# Designing a nanobody against an excisionase-family protein

The target is a DNA binding domain-containing protein of the excisionase family, from Bacilli.

Target sequence: MVELYSVEELANELNVTSRTIRNYLRDGKLKGSKIGGQWRFTKENLHEFVGRDQLIDTKNGLAYRFLEEEKISNTALTILDFSLQSISNLEFLVESVTSYYNDVYEGEKRVFQYHLLAPHTARFTLSGPPAYVLGLSKVICQLVDRIE

Starting nanobody, numbered sequentially: QVQLQESGGGLVQAGGSLRLSCAASGRTSRIYNMGWFRQAPGKEREFVATISMSDGSTYYTDSVKGRFTISRDNAKNTVYLQMNSLKPDDTAVYYCAALLIPVTDPADDELYPYWGQGTQVTVSS

This is the structural model for those sequences.
């Protein structure tokens, strides 16, 4: 059976509030249908929304919280964008960096995220102790230089 | 994770030889290179040699070329540093290190996430 998302379910999937989903509908960024007076969304509606390079606060969410939160220890944030020649090289980069992160670092005070901006372009977002942020950034740059 | 255990250090007269060993354990299939670094008292840690665990290619710092040979035994997840024609300037703690990804500068110690405890090499005149 084909699943349809409600506003609340889509908000949970995208990690935003239901009010944000309704704003996207009003602004024309998100498509859906009313069935029985209630908004419903298909997987295709979700994919089209995500594929517009319009992600709900994910581009700015971590940076905004970094600037707003009180710091009780030394911390850093970096955002690194890489455009590679091929999708397979990008997949190799993302998998290799993710495996490295999982193998080398432990604990709760490190943030590692990536976001595909395009099929051949990835954004890495790193936050935590400065030694972590600088060290992993150096590793990523070295790997990119090696595979390109 | 990866654990590294060095052995083979000791005291030797100038002109002599030593062979260092480094055995890797844990998630060894992820190791791309294994290498040796050394640190003399009061000096910064410096690169000595590295070897690829995939194709066996080697790279040496200039001061040890022709005297030191790095080699591997992939079945034992072990690398060796054969040190010949030793000089007092070779006196240092020698550290084994493991690199998990391909890089352009395998001499850069900041790129190595795993390190052994070190083994002392002392070359008397």

All structures and binding effects here are computed rather than measured.

## 1. I101M, V103I and L111R

Problem: In the binder's CDR3, I101 packs against target V139 and L143, V103 against Q142, and L111 against K138, V139 and Q142. What do I101M, V103I and L111R do together?

Solution: Predicted binding is weaker, so the starting design remains the parent, the best so far. The binder docks differently, and none of the new residues holds a steady contact. Arginine may suit the greasy patch beside target K138 poorly, but no change is tested alone.

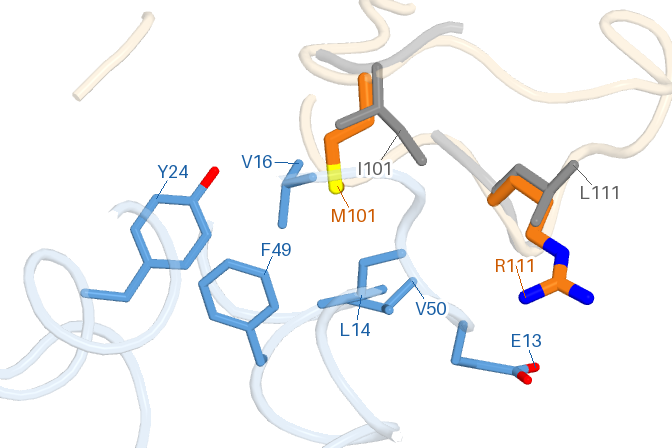
L111R and I101M near target E13, L14, V16, Y24, F49 and V50, with the parent laid onto the new pose (old side chains gray, new orange, target residues blue). In every panel, a dashed line is a polar contact in that particular model; the discussion ignores those that don't recur across predictions.

## 2. R30K, V103I and Y114E

Problem: Binder R30, in CDR1, hydrogen-bonds to target S99 and forms a salt bridge with D103. Binder V103 touches target Q142, and binder Y114 hydrogen-bonds to target D103's backbone. How do R30K, V103I and Y114E fare?

Solution: They are predicted to impair binding severely, leaving no reliable pose. Glutamate near the acidic target D103 is one possible cause.

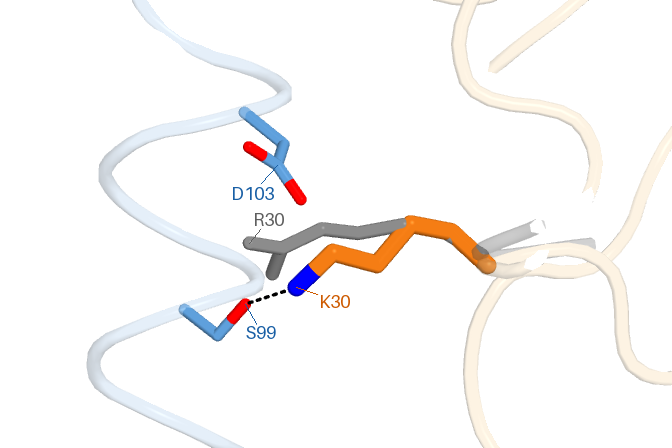
R30K with target S99 and D103.

## 3. V103F, E110D and Y114W

Problem: Binder V103 rests on target Q142, binder E110 pairs with target K138, and binder Y114 bonds to target D103's backbone. What follows from V103F, E110D and Y114W?

Solution: Predicted affinity is far lower, and the binder's placement is uncertain. The two larger aromatic side chains may crowd the interface.

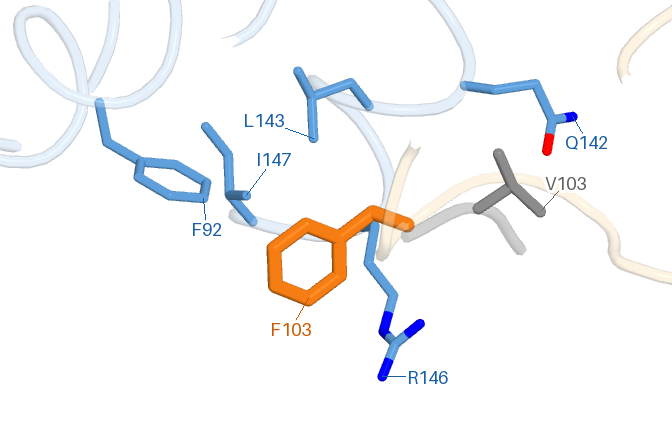
V103F laid onto the parent's pose, near target F92, Q142, L143, R146 and I147.

## 4. R30H, Y32K and I101Y

Problem: Binder R30 engages target S99 and D103, while its CDR1 neighbor Y32 hydrogen-bonds to target R146. Binder I101 contacts target V139 and L143. What is the effect of R30H, Y32K and I101Y?

Solution: The set is predicted to be roughly neutral, and the parent stays. The pose differs, however: binder Y101 meets target V50, while H30 and K32 have no lasting partners. This says little about what the original site tolerates.

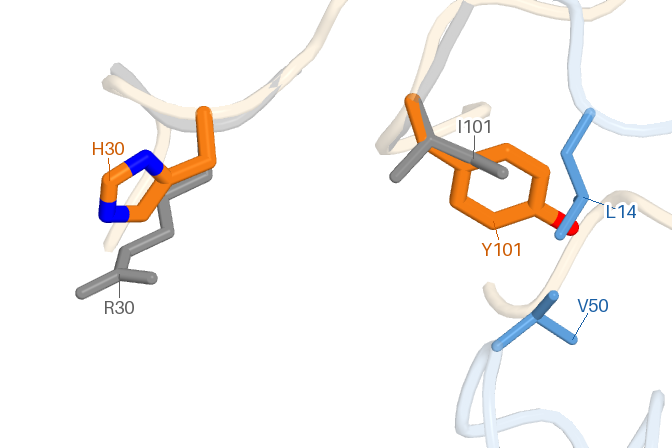
I101Y and R30H with target L14 and V50, the parent laid onto the new pose.

## 5. R30S

Problem: Binder R30 reaches target S99 and D103. What happens with R30S, a small, uncharged replacement?

Solution: It is expected to hurt badly, and no dependable pose emerges. This parent may rely on arginine's reach and charge.

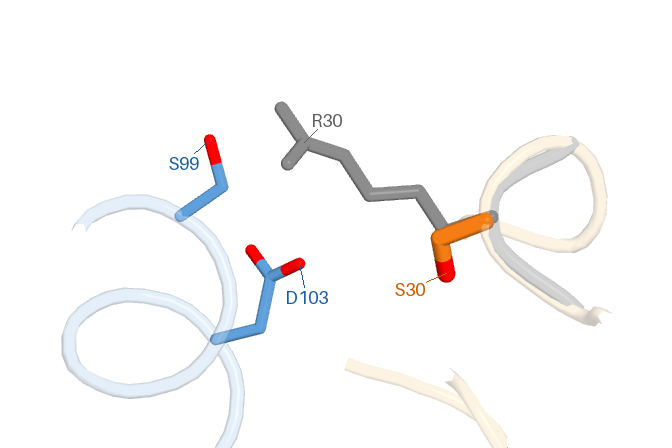
R30S laid onto the parent's pose, beside target S99 and D103.

## 6. R30N

Problem: How does R30N, which puts an amide in place of the binder's link to target S99 and D103, compare with the parent?

Solution: Predicted binding is much weaker, again without a settled pose. Asparagine can hydrogen-bond but cannot form a salt bridge, which may matter in this parent.

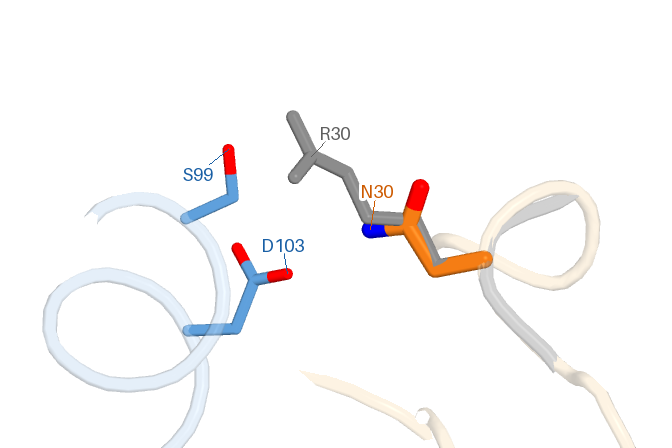
R30N laid onto the parent's pose, beside target S99 and D103.

## 7. D105N

Problem: Binder D105, in CDR3, hydrogen-bonds to target Q142 through its backbone. What does D105N do?

Solution: It is predicted to be about neutral and is not kept. The bond survives, presumably because it needs no particular side chain. Elsewhere, binder R30 loses its bond to target S99.

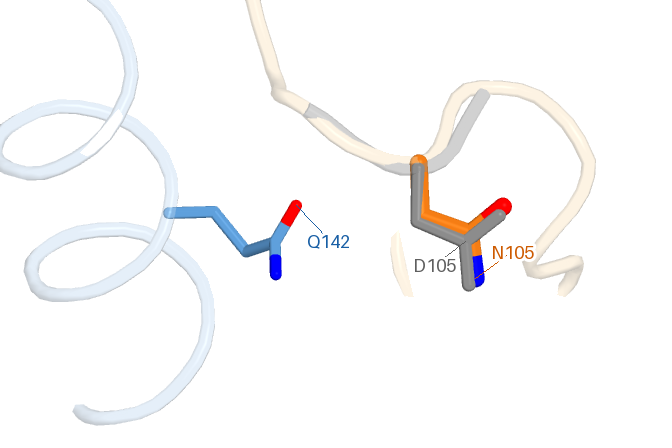
D105N with target Q142.

## 8. Y32Q

Problem: Binder Y32 hydrogen-bonds to target R146. How does Y32Q affect the complex?

Solution: The change is predicted to be strongly deleterious, with no trustworthy pose. Glutamine may fall short of the arginine, or the ring may help shape the binder's loops.

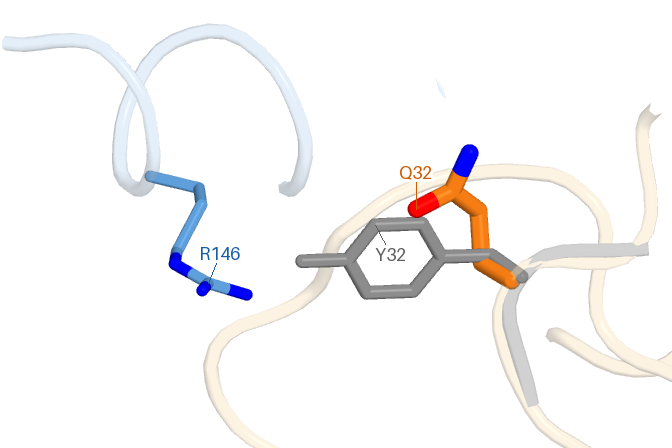
Y32Q laid onto the parent's pose, near target R146.

## 9. L100F

Problem: Binder L100, in CDR3, packs against target Y100. What comes of L100F?

Solution: Predicted affinity is much lower, and the model cannot place the binder with confidence. Both residues are hydrophobic, so the ring's size or shape is the likelier problem.

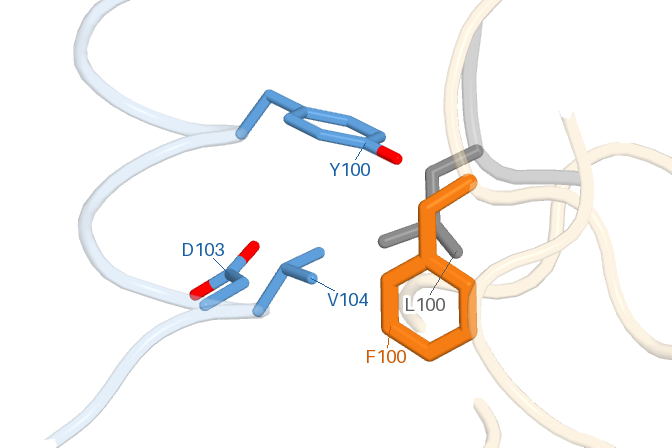
L100F with target Y100, D103 and V104.

## 10. T104A, D105N and E110D

Problem: Binder T104, in CDR3, hydrogen-bonds to target Q142 through backbone and side chain, and touches D145 and R146. Binder D105 also bonds to target Q142, and binder E110 pairs with target K138. What do T104A, D105N and E110D do?

Solution: They are predicted to improve binding, and this design becomes the parent. Binder A104 gives up the side-chain bond and the target R146 contact, but adds a backbone-to-backbone bond with Q142 and still touches D145. Binder N105 keeps its bond, and D110 both pairs with and packs against target K138. Binder R30 lets go of target S99, and binder P102 of target R146.

Shorter side chains may let the loop sit closer. D105N alone was predicted to be neutral, but no single change can take the credit.

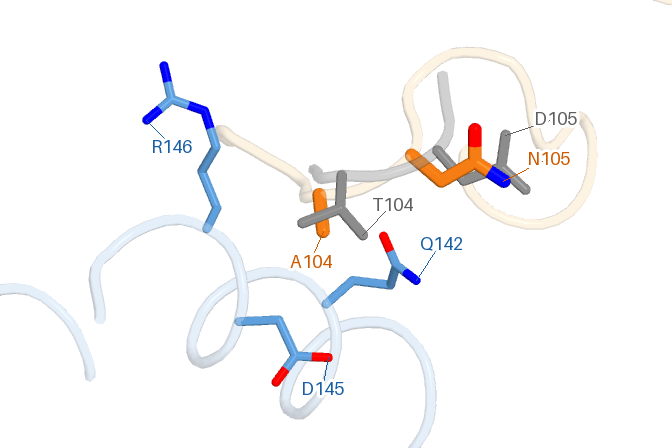
T104A and D105N with target Q142, D145 and R146.

## 11. R30S

Problem: In the new parent, binder R30 forms a salt bridge with target D103. What does R30S do here?

Solution: Predicted binding is about unchanged, and the parent stays. Binder S30 only grazes target D103, but binder L100 now packs against that aspartate and Y114 gains a hydrogen bond to it. These contacts and the revised CDR3 may compensate, so the cost seen in design 5 appears to depend on context.

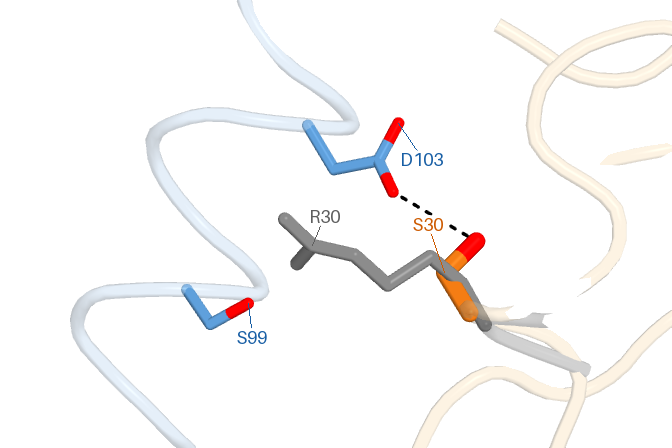
R30S with target S99 and D103.

## 12. I101T

Problem: Binder I101 now packs against target Y100, V139 and L143. How does the branched, polar replacement I101T fare?

Solution: It is predicted to impair binding greatly. The pose shifts, binder T101 has no stable contact, and binder R27 loses its salt bridge to target D103. A hydroxyl probably suits this hydrophobic patch poorly.

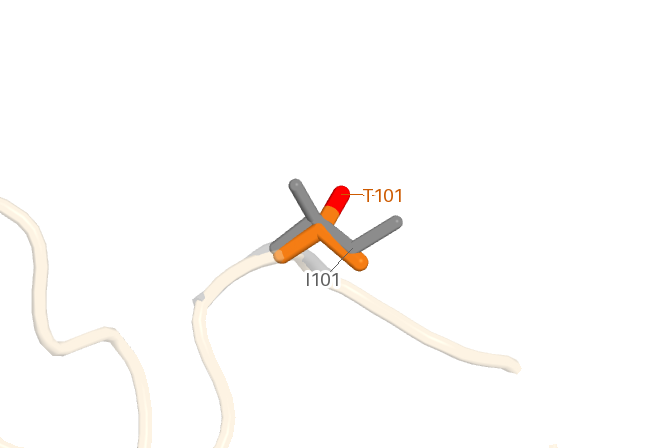
I101T, with the parent laid onto the new pose and no target residue close enough to draw.

## 13. L100F, I101A and D110G

Problem: Binder L100 touches target Y100, binder I101 touches target Y100, V139 and L143, and binder D110 pairs with target K138. What results from L100F, I101A and D110G?

Solution: The combination is expected to hurt severely and gives no convincing pose. L100F was already predicted to be deleterious alone, and lost packing and charge may add to that.

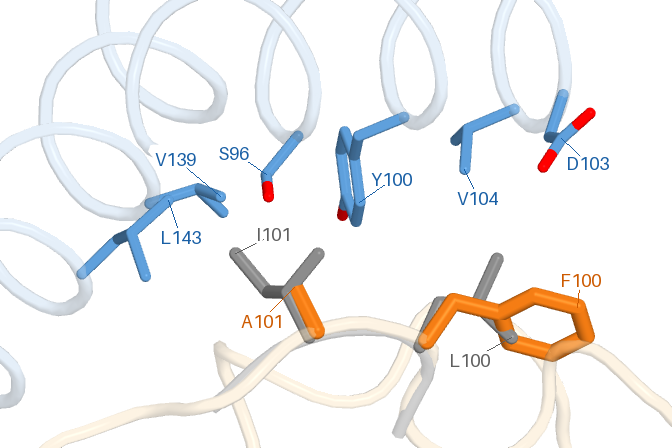
I101A and L100F laid onto the parent's pose, near target S96, Y100, D103, V104, V139 and L143.

## 14. I101S

Problem: Binder I101 lies against target Y100, V139 and L143. What is the effect of I101S?

Solution: Predicted binding is far weaker. The binder adopts another pose, where S101 finds no steady partner. Serine is probably too small and polar for the patch.

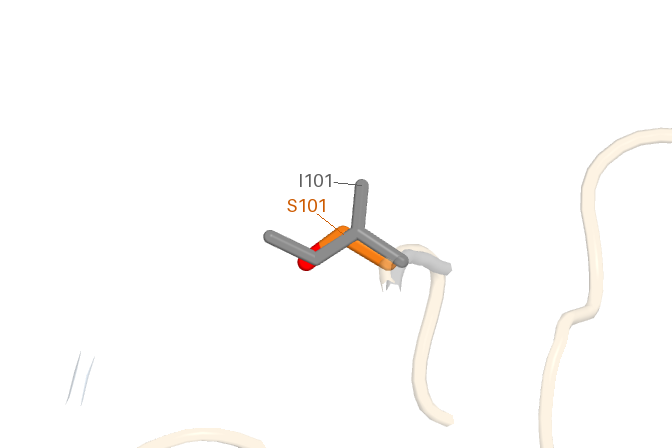
I101S, with the parent laid onto the new pose and no target residue close enough to draw.

## 15. I101V

Problem: How does I101V, which trims one carbon from the binder residue facing target Y100, V139 and L143, compare with the parent?

Solution: It is predicted to be beneficial and is kept. Binder V101 retains target Y100 and L143, trading V139 for S96. Valine and threonine are similar in shape, so their opposite outcomes suggest that nonpolar character matters here.

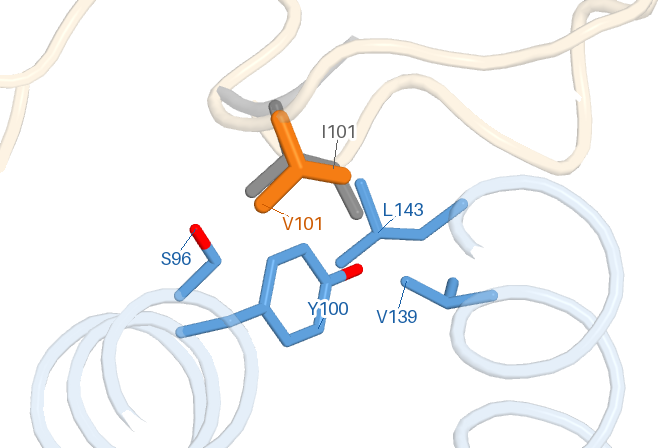
I101V with target S96, Y100, V139 and L143.

## What this target wants

The best design carries I101V, T104A, D105N and E110D. Its modelled interface is confident, and its predicted binding is far stronger than the starting nanobody's.

Final sequence: QVQLQESGGGLVQAGGSLRLSCAASGRTSRIYNMGWFRQAPGKEREFVATISMSDGSTYYTDSVKGRFTISRDNAKNTVYLQMNSLKPDDTAVYYCAALLVPVANPADDDLYPYWGQGTQVTVSS

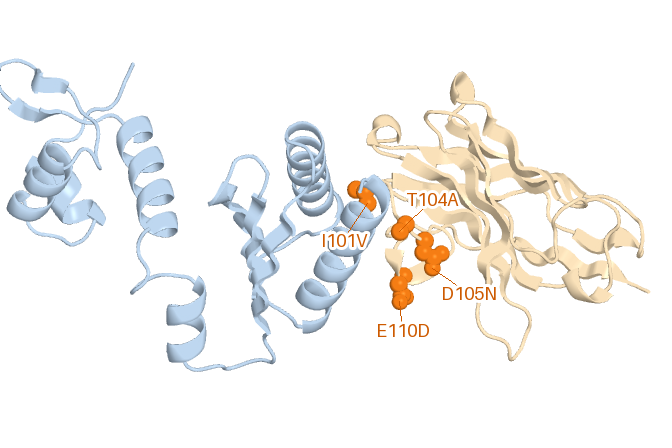
The final complex, target pale blue and binder pale orange, with changed side chains as orange spheres.

The predictions favor compact, nonpolar CDR3 residues against the target's helices. Binder L100 and V101 cover target Y100, V101 and P102 meet L143, and P102 also reaches F92. Binder L111 lies on target K138, V139 and Q142, and binder P113 on target Y100 and V104.

Around this core, they favor backbone hydrogen bonds from binder A104 and N105 to target Q142, and acidic side chains at binder 108 and 110 facing target K138. Binder R27, R30 and Y114 engage target D103, although R30 looks replaceable once CDR3 is revised. Binder Q1 bonds to target E106.

The predictions argue against small polar residues at binder 101, phenylalanine at 100 and, at least in the starting design, glutamine at 32. Changes at binder 103, 111 and 114 appeared only in combinations predicted to hurt, so their individual effects remain open.